Shaping a minibinder against diadenosine tetraphosphate hydrolase

A loop tyrosine, flanked by serine and alanine, marks the binding site on our target, diadenosine tetraphosphate hydrolase from Actinomycetes. Histidines and a group of arginines lie nearby. Our binder is a helical protein of 92 residues that meets this surface mainly with its first two helices. Every structure here, like every gain, loss or tie in binding, is a computational estimate, not a measurement.

Target sequence: MCQLEEVDDEATVFRDDLWSCELPTGYEVPGWFFLRARRHALGWQELSQGELDSLGQHLKDLTGAVAEATGALAIYSMNFGESYAHFHVLVAARGADVPADRRGGNIVNLRGERLDRAEALKLVPQVRSAYRRALEGR

Starting binder: SDYLEALRFYRKQLKEVAGNPEEQENLAFSIMYEYVDVRWDRREGIEDGSLSEEELDEMAYVMREAIEILEEIRPDLEESPAFEEAYERVRQ

A model of the two together, with the target as the first chain:
């Protein structure tokens, strides 16, 4: 059972003792969120059993919450991890307005084209609400 | 400590991204994330005074070192409005 911390930060979707999900600094594209380990794990191979036991459920519920909030046709999840000392997954909404040459792995190029913190922040309350409903239905 | 290990990682990355503004920007945002995380993880202990002298010293050290690295790469990122906005917000 996930125990969520009280959060009053405008960019945070949720935090528990192992994970944090927020609108990522420097990657504030509307519909993009980081799900990151709070512990300093550099990749999949360093995750603890507790992190492994909870990751899939968080991804399932976050992906669903992002899809509900954005209406996106697909939700991508990507893990690269080279410059940040925490394991993290970028969960990115792929709306119909994403051109064909920006789909798949190329979607990361939208960072330079669609960075907009104010618009991204407008989605956080909706994702937060949808995520909490998913948690309650578990 | 995990924070000290993260600083060691960032210092190594700093050498590897020299001369590459895009990678320096990514590193800068990673360090800012770490700085925010330290403050957030320690927030309750700061508020209720439960942090040990060693934990406070470590936090202060990590925060100072993070800022030092960010200031070192900042001149290469002066044309990044996203960096400047986030950095101003982080360092308060």
């Amino acid at each position: 059972m996930c125990q969520l911390e009280e959060v009053d930060d405008e960019a945070t979707v949720f935090r528990d003792d192992l994970w944090s999900c927020e609108l990522p600094t420097g990657y504030e594209v509307p519909g993009w969120f980081f799900l990151r380990a709070r512990r300093h794990a550099l990749g999949w191979q360093e995750l603890s059993q507790g992190e492994l036991d909870s990751l899939g459920q968080h991804l399932k519920d976050l992906t669903g919450a992002v899809a509900e909030a954005t209406g996106a046709l697909a939700i991508y999840s990507m893990n690269f991890g080279e410059s940040y000392a925490h394991f993290h997954v970028l969960v990115a909404a792929r709306g119909a307005d994403v051109p064909a040459d920006r789909r798949g792995g190329n979607i990361v190029n939208l960072r330079g084209e669609r960075l907009d913190r104010a618009e991204a922040l407008k989605l956080v309350p909706q994702v937060r609400s949808a995520y909490r409903r998913a948690l309650e239905g578990r | 400590s995990d924070y000290l290990e993260a600083l060691r990682f960032y210092r190594k990355q700093l050498k590897e991204v020299a001369g590459n503004p895009e990678e320096q920007e990514n590193l800068a945002f990673s360090i800012m994330y770490e700085y925010v995380d330290v403050r957030w993880d320690r927030r309750e202990g700061i508020e209720d005074g439960s942090l040990s002298e060693e934990e406070l010293d470590e936090m202060a050290y990590v925060m100072r070192e993070a800022i030092e690295i960010l200031e070192e790469i900042r001149p290469d990122l002066e044309e990044s409005p996203a960096f400047e906005e986030a950095y101003e917000r982080v360092r308060q």

Each design makes one or more swaps in the current lead, the best binder so far. We begin with D2W in helix 1, where the aspartate rests against target H40 and forms a backbone hydrogen bond with it. The swap is predicted to strengthen binding, and this design becomes the current lead. The tryptophan lies against target R38 and R39, whose long, positively charged side chains probably suit its broad ring.

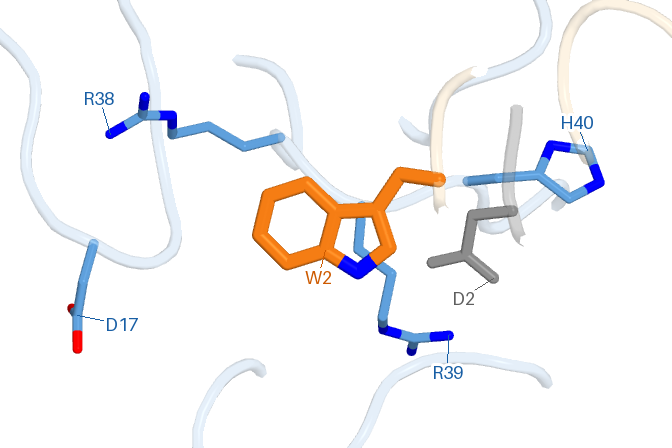
Binder swap D2W beside target D17, R38, R39 and H40, with the old side chain gray, the new one orange and target residues blue. Throughout, dashed lines are the polar contacts of just the one model drawn; the text counts only contacts that most of the models share.

Y10W replaces a helix 1 tyrosine that contacts target Y84 and A85 and hydrogen-bonds to the A85 backbone. For predicted binding, the swap is harmful, so Y10 stays. Tryptophan only grazes target Y84 and loses the hydrogen bond, suggesting that extra bulk cannot replace a well-placed hydroxyl.

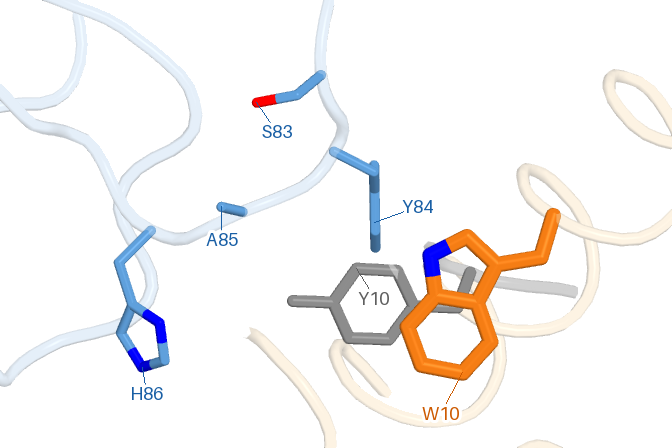
Y10W beside target S83, Y84, A85 and H86.

L27N changes a helix 2 leucine that just brushes target S83. According to the prediction, this variant binds far worse than the current lead, and it is dropped. No reliable complex emerges. So light a contact does not explain the loss, though leucine may support the binder's own fold.

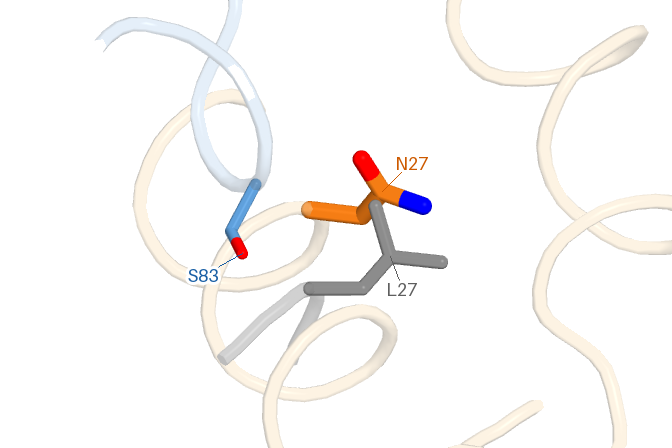
L27N beside target S83.

Next come A6V, F9Q and R89F together. Binder A6 grazes target H40 and A85, F9 lies against target H40, L42 and S83 through A85, and R89, in helix 4, forms a salt bridge with target E28 while touching target R117. Relative to the current lead, modelled binding deteriorates sharply, and none is kept. The binder's placement is uncertain, and we cannot assign blame to any one swap.

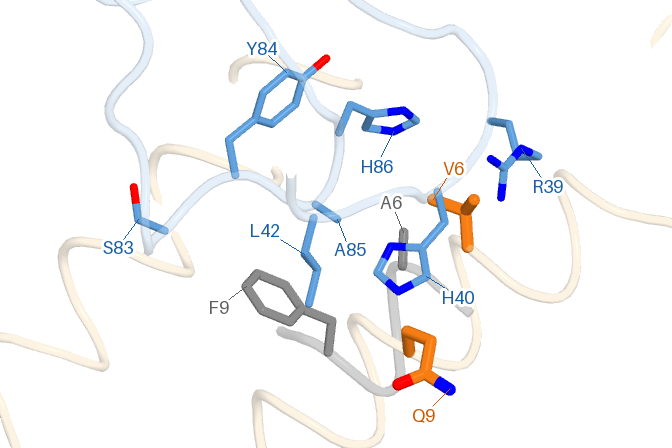
F9Q and A6V, overlaid on the earlier pose, near target H40, L42 and S83 through H86.

Y33F removes the hydroxyl from a helix 2 tyrosine that hydrogen-bonds to target E22 and contacts target P24, T25, F34, R36 and Y84. The swap weakens computed binding and is discarded. Phenylalanine keeps most of the packing but loses the hydrogen bond and the R36 contact, so a polar group probably helps here.

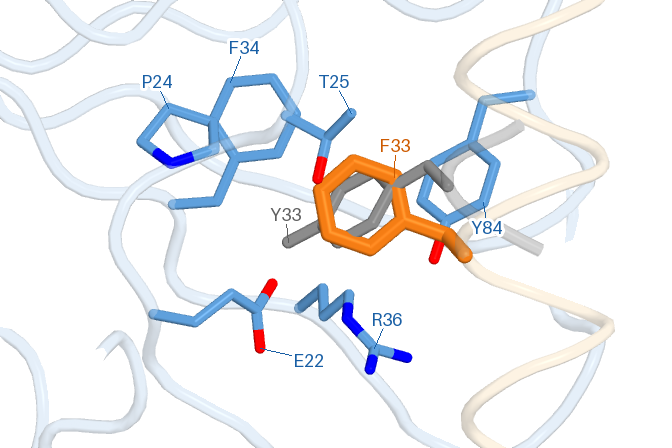
Y33F among target E22, P24, T25, F34, R36 and Y84.

Now combine Y10L, S30F and D41W. Binder Y10 hydrogen-bonds to target A85, while in helix 2, S30 hydrogen-bonds to target S83 and D41 forms salt bridges with target R15 and R38. For predicted binding, the combination is very harmful, and the current lead stands. There is no dependable pose. All three swaps sacrifice polar interactions, but their separate costs are unknown.

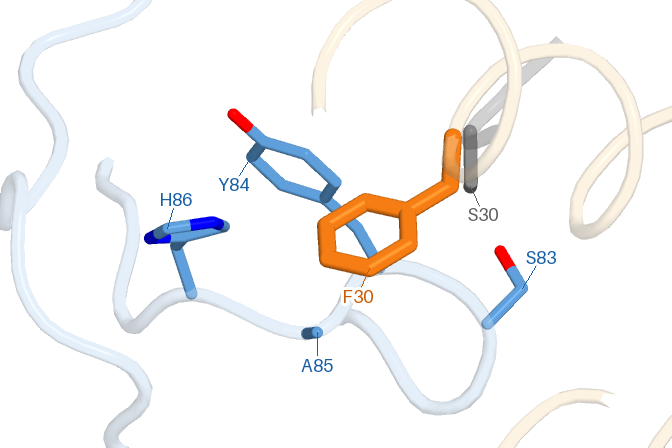
S30F, overlaid on the earlier pose, beside target S83 through H86.

Another design pairs Y33F with Q13L and E34D. Binder Y33 hydrogen-bonds to target E22, Q13 in helix 1 to the backbone of target E82, and E34 in helix 2 to target H86. The variant is predicted to bind far worse and is set aside. It cannot be placed with confidence. Disturbing several hydrogen bonds at once is a plausible cause.

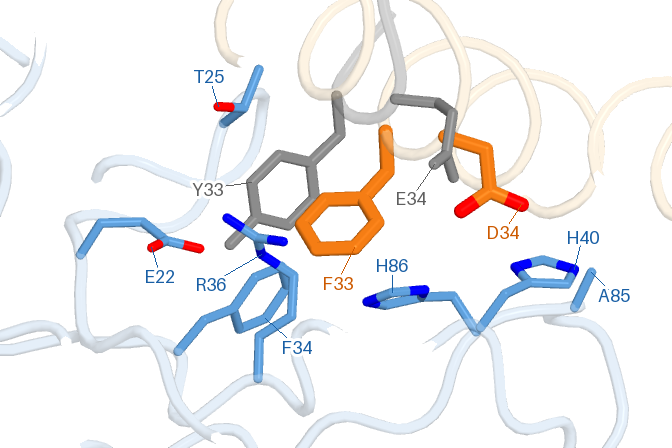
Y33F and E34D near target E22, T25, F34, R36, H40 and H86.

Consider F9Y, N26Q and Y33D. Binder F9 contacts target H40, L42 and the Y84 loop, N26 in helix 2 skims target Y27 and S83, and Y33 sits among target E22, T25, Y84 and their neighbors. Predicted binding improves, and all three swaps enter the current lead. Y9 adds a hydrogen bond to the backbone of target E82, Q26 still touches only lightly, and D33 hydrogen-bonds to target T25. The new polar contacts may help, although no swap is tested alone.

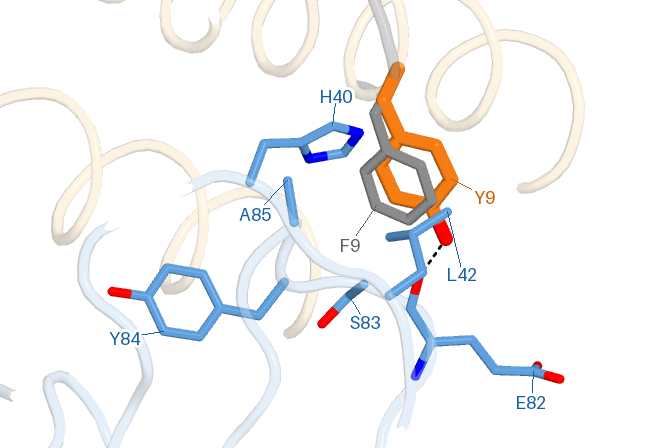
F9Y beside target H40, L42 and E82 through A85.

S30A removes the hydroxyl from a serine that now hydrogen-bonds to the side chain of target S83 and the backbones of S83 and Y84. The swap greatly weakens modelled binding, so serine stays. Alanine retains only a contact with target Y84, which suggests that the hydroxyl anchors the loop in this design.

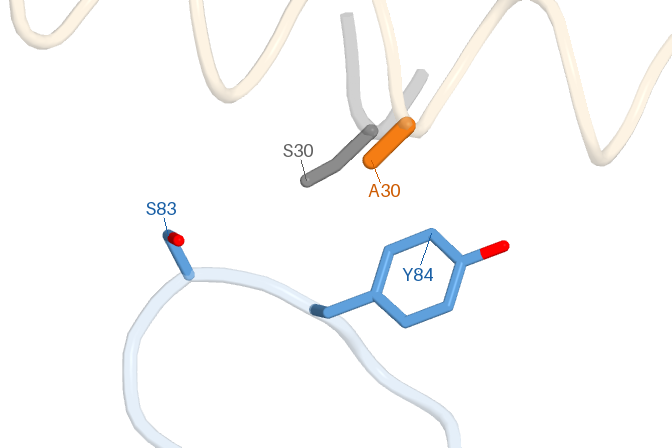
S30A beside target S83 and Y84.

W2Y, E5Y and F29W arrive together. Binder W2 rests on target R38, R39, H40 and H86, its helix 1 neighbor E5 on target H40, and F29 in helix 2 on target T25 and G26. For computed binding, the set is very damaging and is not kept. No trustworthy pose is found, so we cannot tell which ring is poorly tolerated.

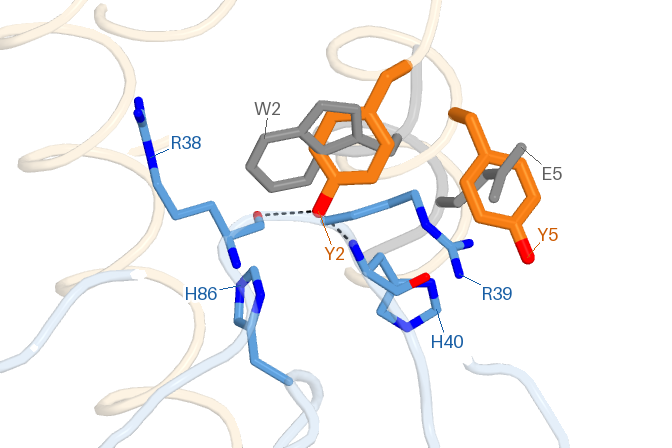
W2Y and E5Y near target R38, R39, H40 and H86.

L27I returns to the leucine that grazes target S83. According to the prediction, this variant binds far worse, and leucine remains. Again there is no reliable complex to explain why. Isoleucine is just as hydrophobic, but both it and asparagine favor helices less than leucine does, so shape or helix stability may matter.

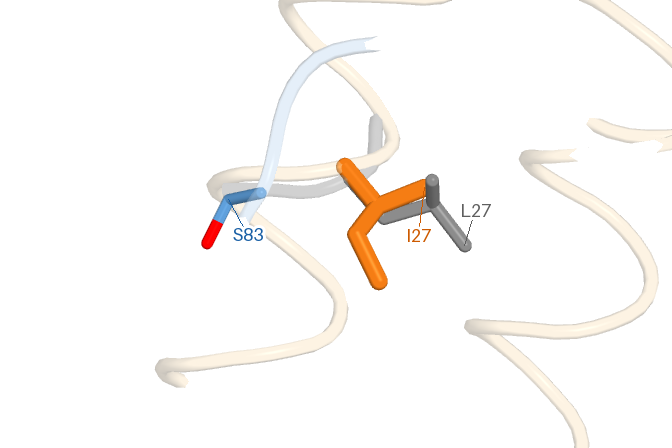
L27I beside target S83.

D37N neutralizes a helix 2 aspartate that forms salt bridges with target R15 and R36. Relative to the current lead, predicted binding deteriorates steeply, and the swap is rejected. Asparagine manages only a hydrogen bond to target R36. Because its size is nearly the same, the missing charge is the likely cause.

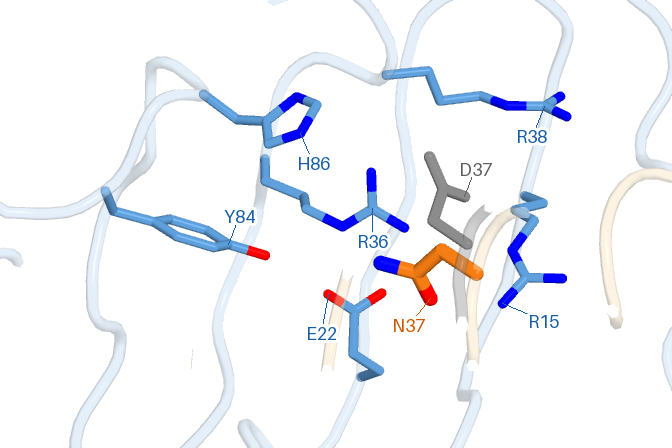
D37N among target R15, E22, R36, R38, Y84 and H86.

D37Q replaces the same arginine-bound aspartate with a longer amide. It is predicted to weaken binding greatly, so D37 stays. The pose is uncertain, but the result fits a need for negative charge here.

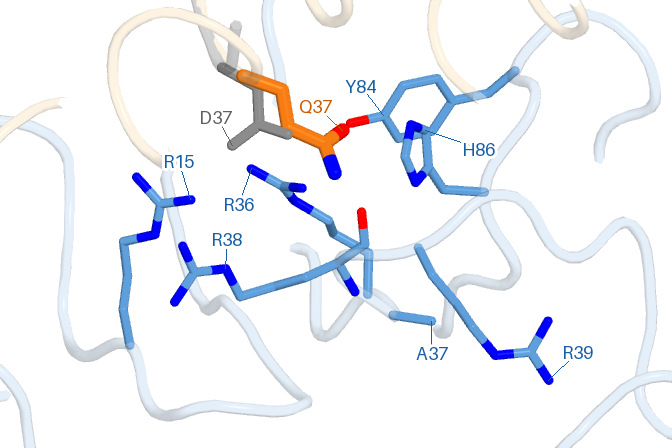
D37Q, overlaid on the earlier pose, near target R15, R36, R38 and Y84.

E22F and V36K alter two positions in the binder's helix 2 that have no lasting contact with the target. For predicted binding, the pair is beneficial and joins the current lead. K36 hydrogen-bonds to target T25, and F22 brushes target Y27. Elsewhere, binder Y10 gains a hydrogen bond to target H86, while Y9 loses its bond to target E82. Either the added reach or this rearrangement could account for the gain.

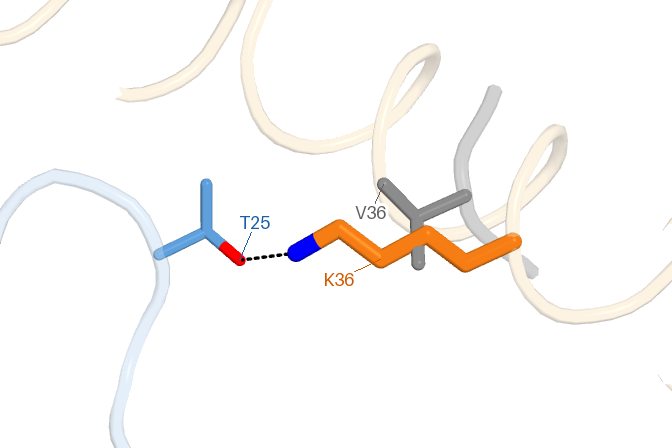
V36K beside target T25.

F29L, M32I and Y35F all fall in helix 2. Binder F29 covers target T25, G26, Y27 and Y84, M32 skims target T25, and Y35 makes no persistent contact. The variant is predicted to bind far worse and is dropped. No convincing pose results. Losing the F29 ring may contribute, but so may changes within the binder.

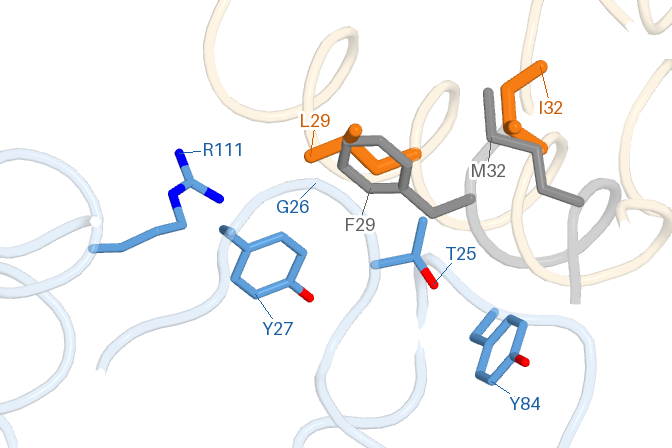
F29L and M32I near target T25, G26, Y27, Y84 and R111.

S30A is now made in the current lead, whose serine contacts target Y84 and A85 and hydrogen-bonds to the A85 backbone. Computed binding persists essentially unchanged, and serine is retained. Alanine touches target Y84, while binder Y10 shifts its hydrogen bond from target H86 to H40. The serine has already lost its bonds to target S83 in this lead, which may be why removing the hydroxyl costs so much less than before.

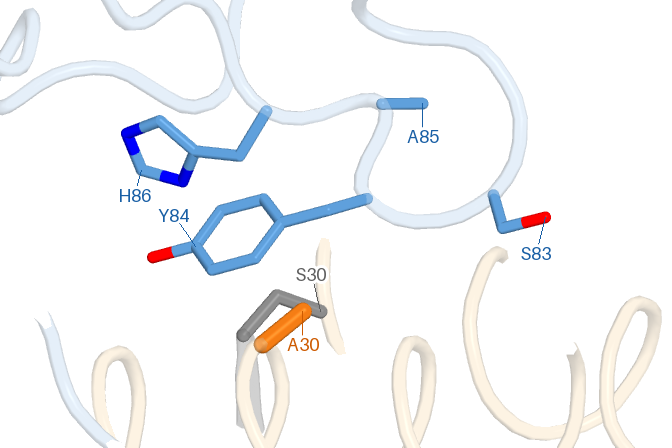
S30A beside target S83, Y84, A85 and H86.

Next, the same loop-facing S30A comes with I73L, at a helix 3 position with no stable target contact. The pair leaves predicted binding about the same and is not adopted. A30 again touches target Y84, and L73 does not engage the target, consistent with a mild change outside the interface.

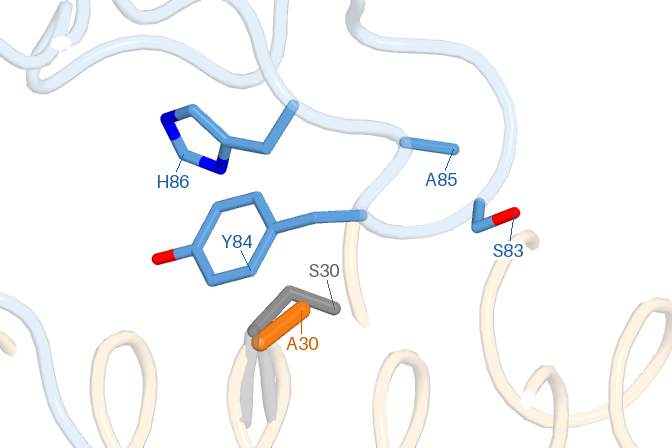
S30A, from the design with I73L, beside target S83 through H86.

S30A is also combined with D48E, which lengthens a helix 2 acid that has no regular partner on the target. For modelled binding, the pair is inconsequential, and the current lead stands. A30 rests on target Y84, and E48 keeps the charge without finding a partner, which probably explains its lack of effect.

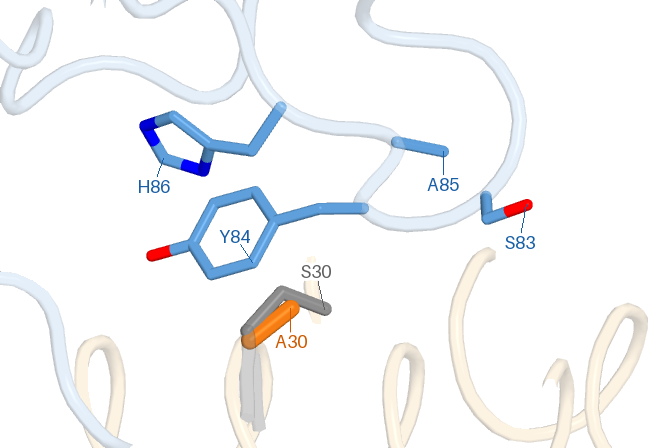
S30A, from the design with D48E, beside target S83 through H86.

The best design overall carries D2W, F9Y, E22F, N26Q, Y33D and V36K. It is predicted to bind far better than the starting binder, and its interface is modelled with confidence.

Final binder: SWYLEALRYYRKQLKEVAGNPFEQEQLAFSIMDEYKDVRWDRREGIEDGSLSEEELDEMAYVMREAIEILEEIRPDLEESPAFEEAYERVRQ

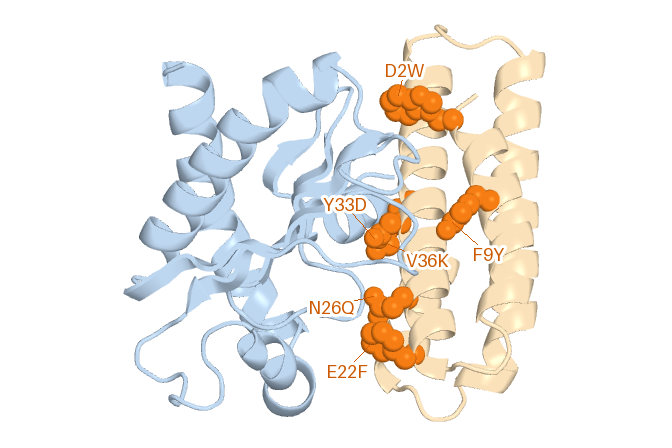
The whole final complex, with the target pale blue, the binder pale orange and side chains that differ from the start as orange spheres.

What does this target want? The predictions favor acids facing its arginines, with binder D37 against target R15 and R36, and D41 against target R15 and R38. The evidence is most direct for D37. They also favor aromatic rings: W2 on target R38 and R39, Y9 on target H40, L42 and A85, and Y10 at target A85 and H86. Binder F29 covers target T25 through Y27, E34 bonds to target H86, and R89 pairs with target E28, though these three are only ever changed alongside other residues.

Near target T25, the favored design offers hydrogen-bonding side chains at binder positions 33 and 36. Position 30 suits a small residue, with serine safer than alanine, whose cost depends on the surrounding design. The predictions argue against neutralizing D37, enlarging Y10 to tryptophan, placing phenylalanine at 33, or replacing L27, however slight its side chain's contact with the target appears.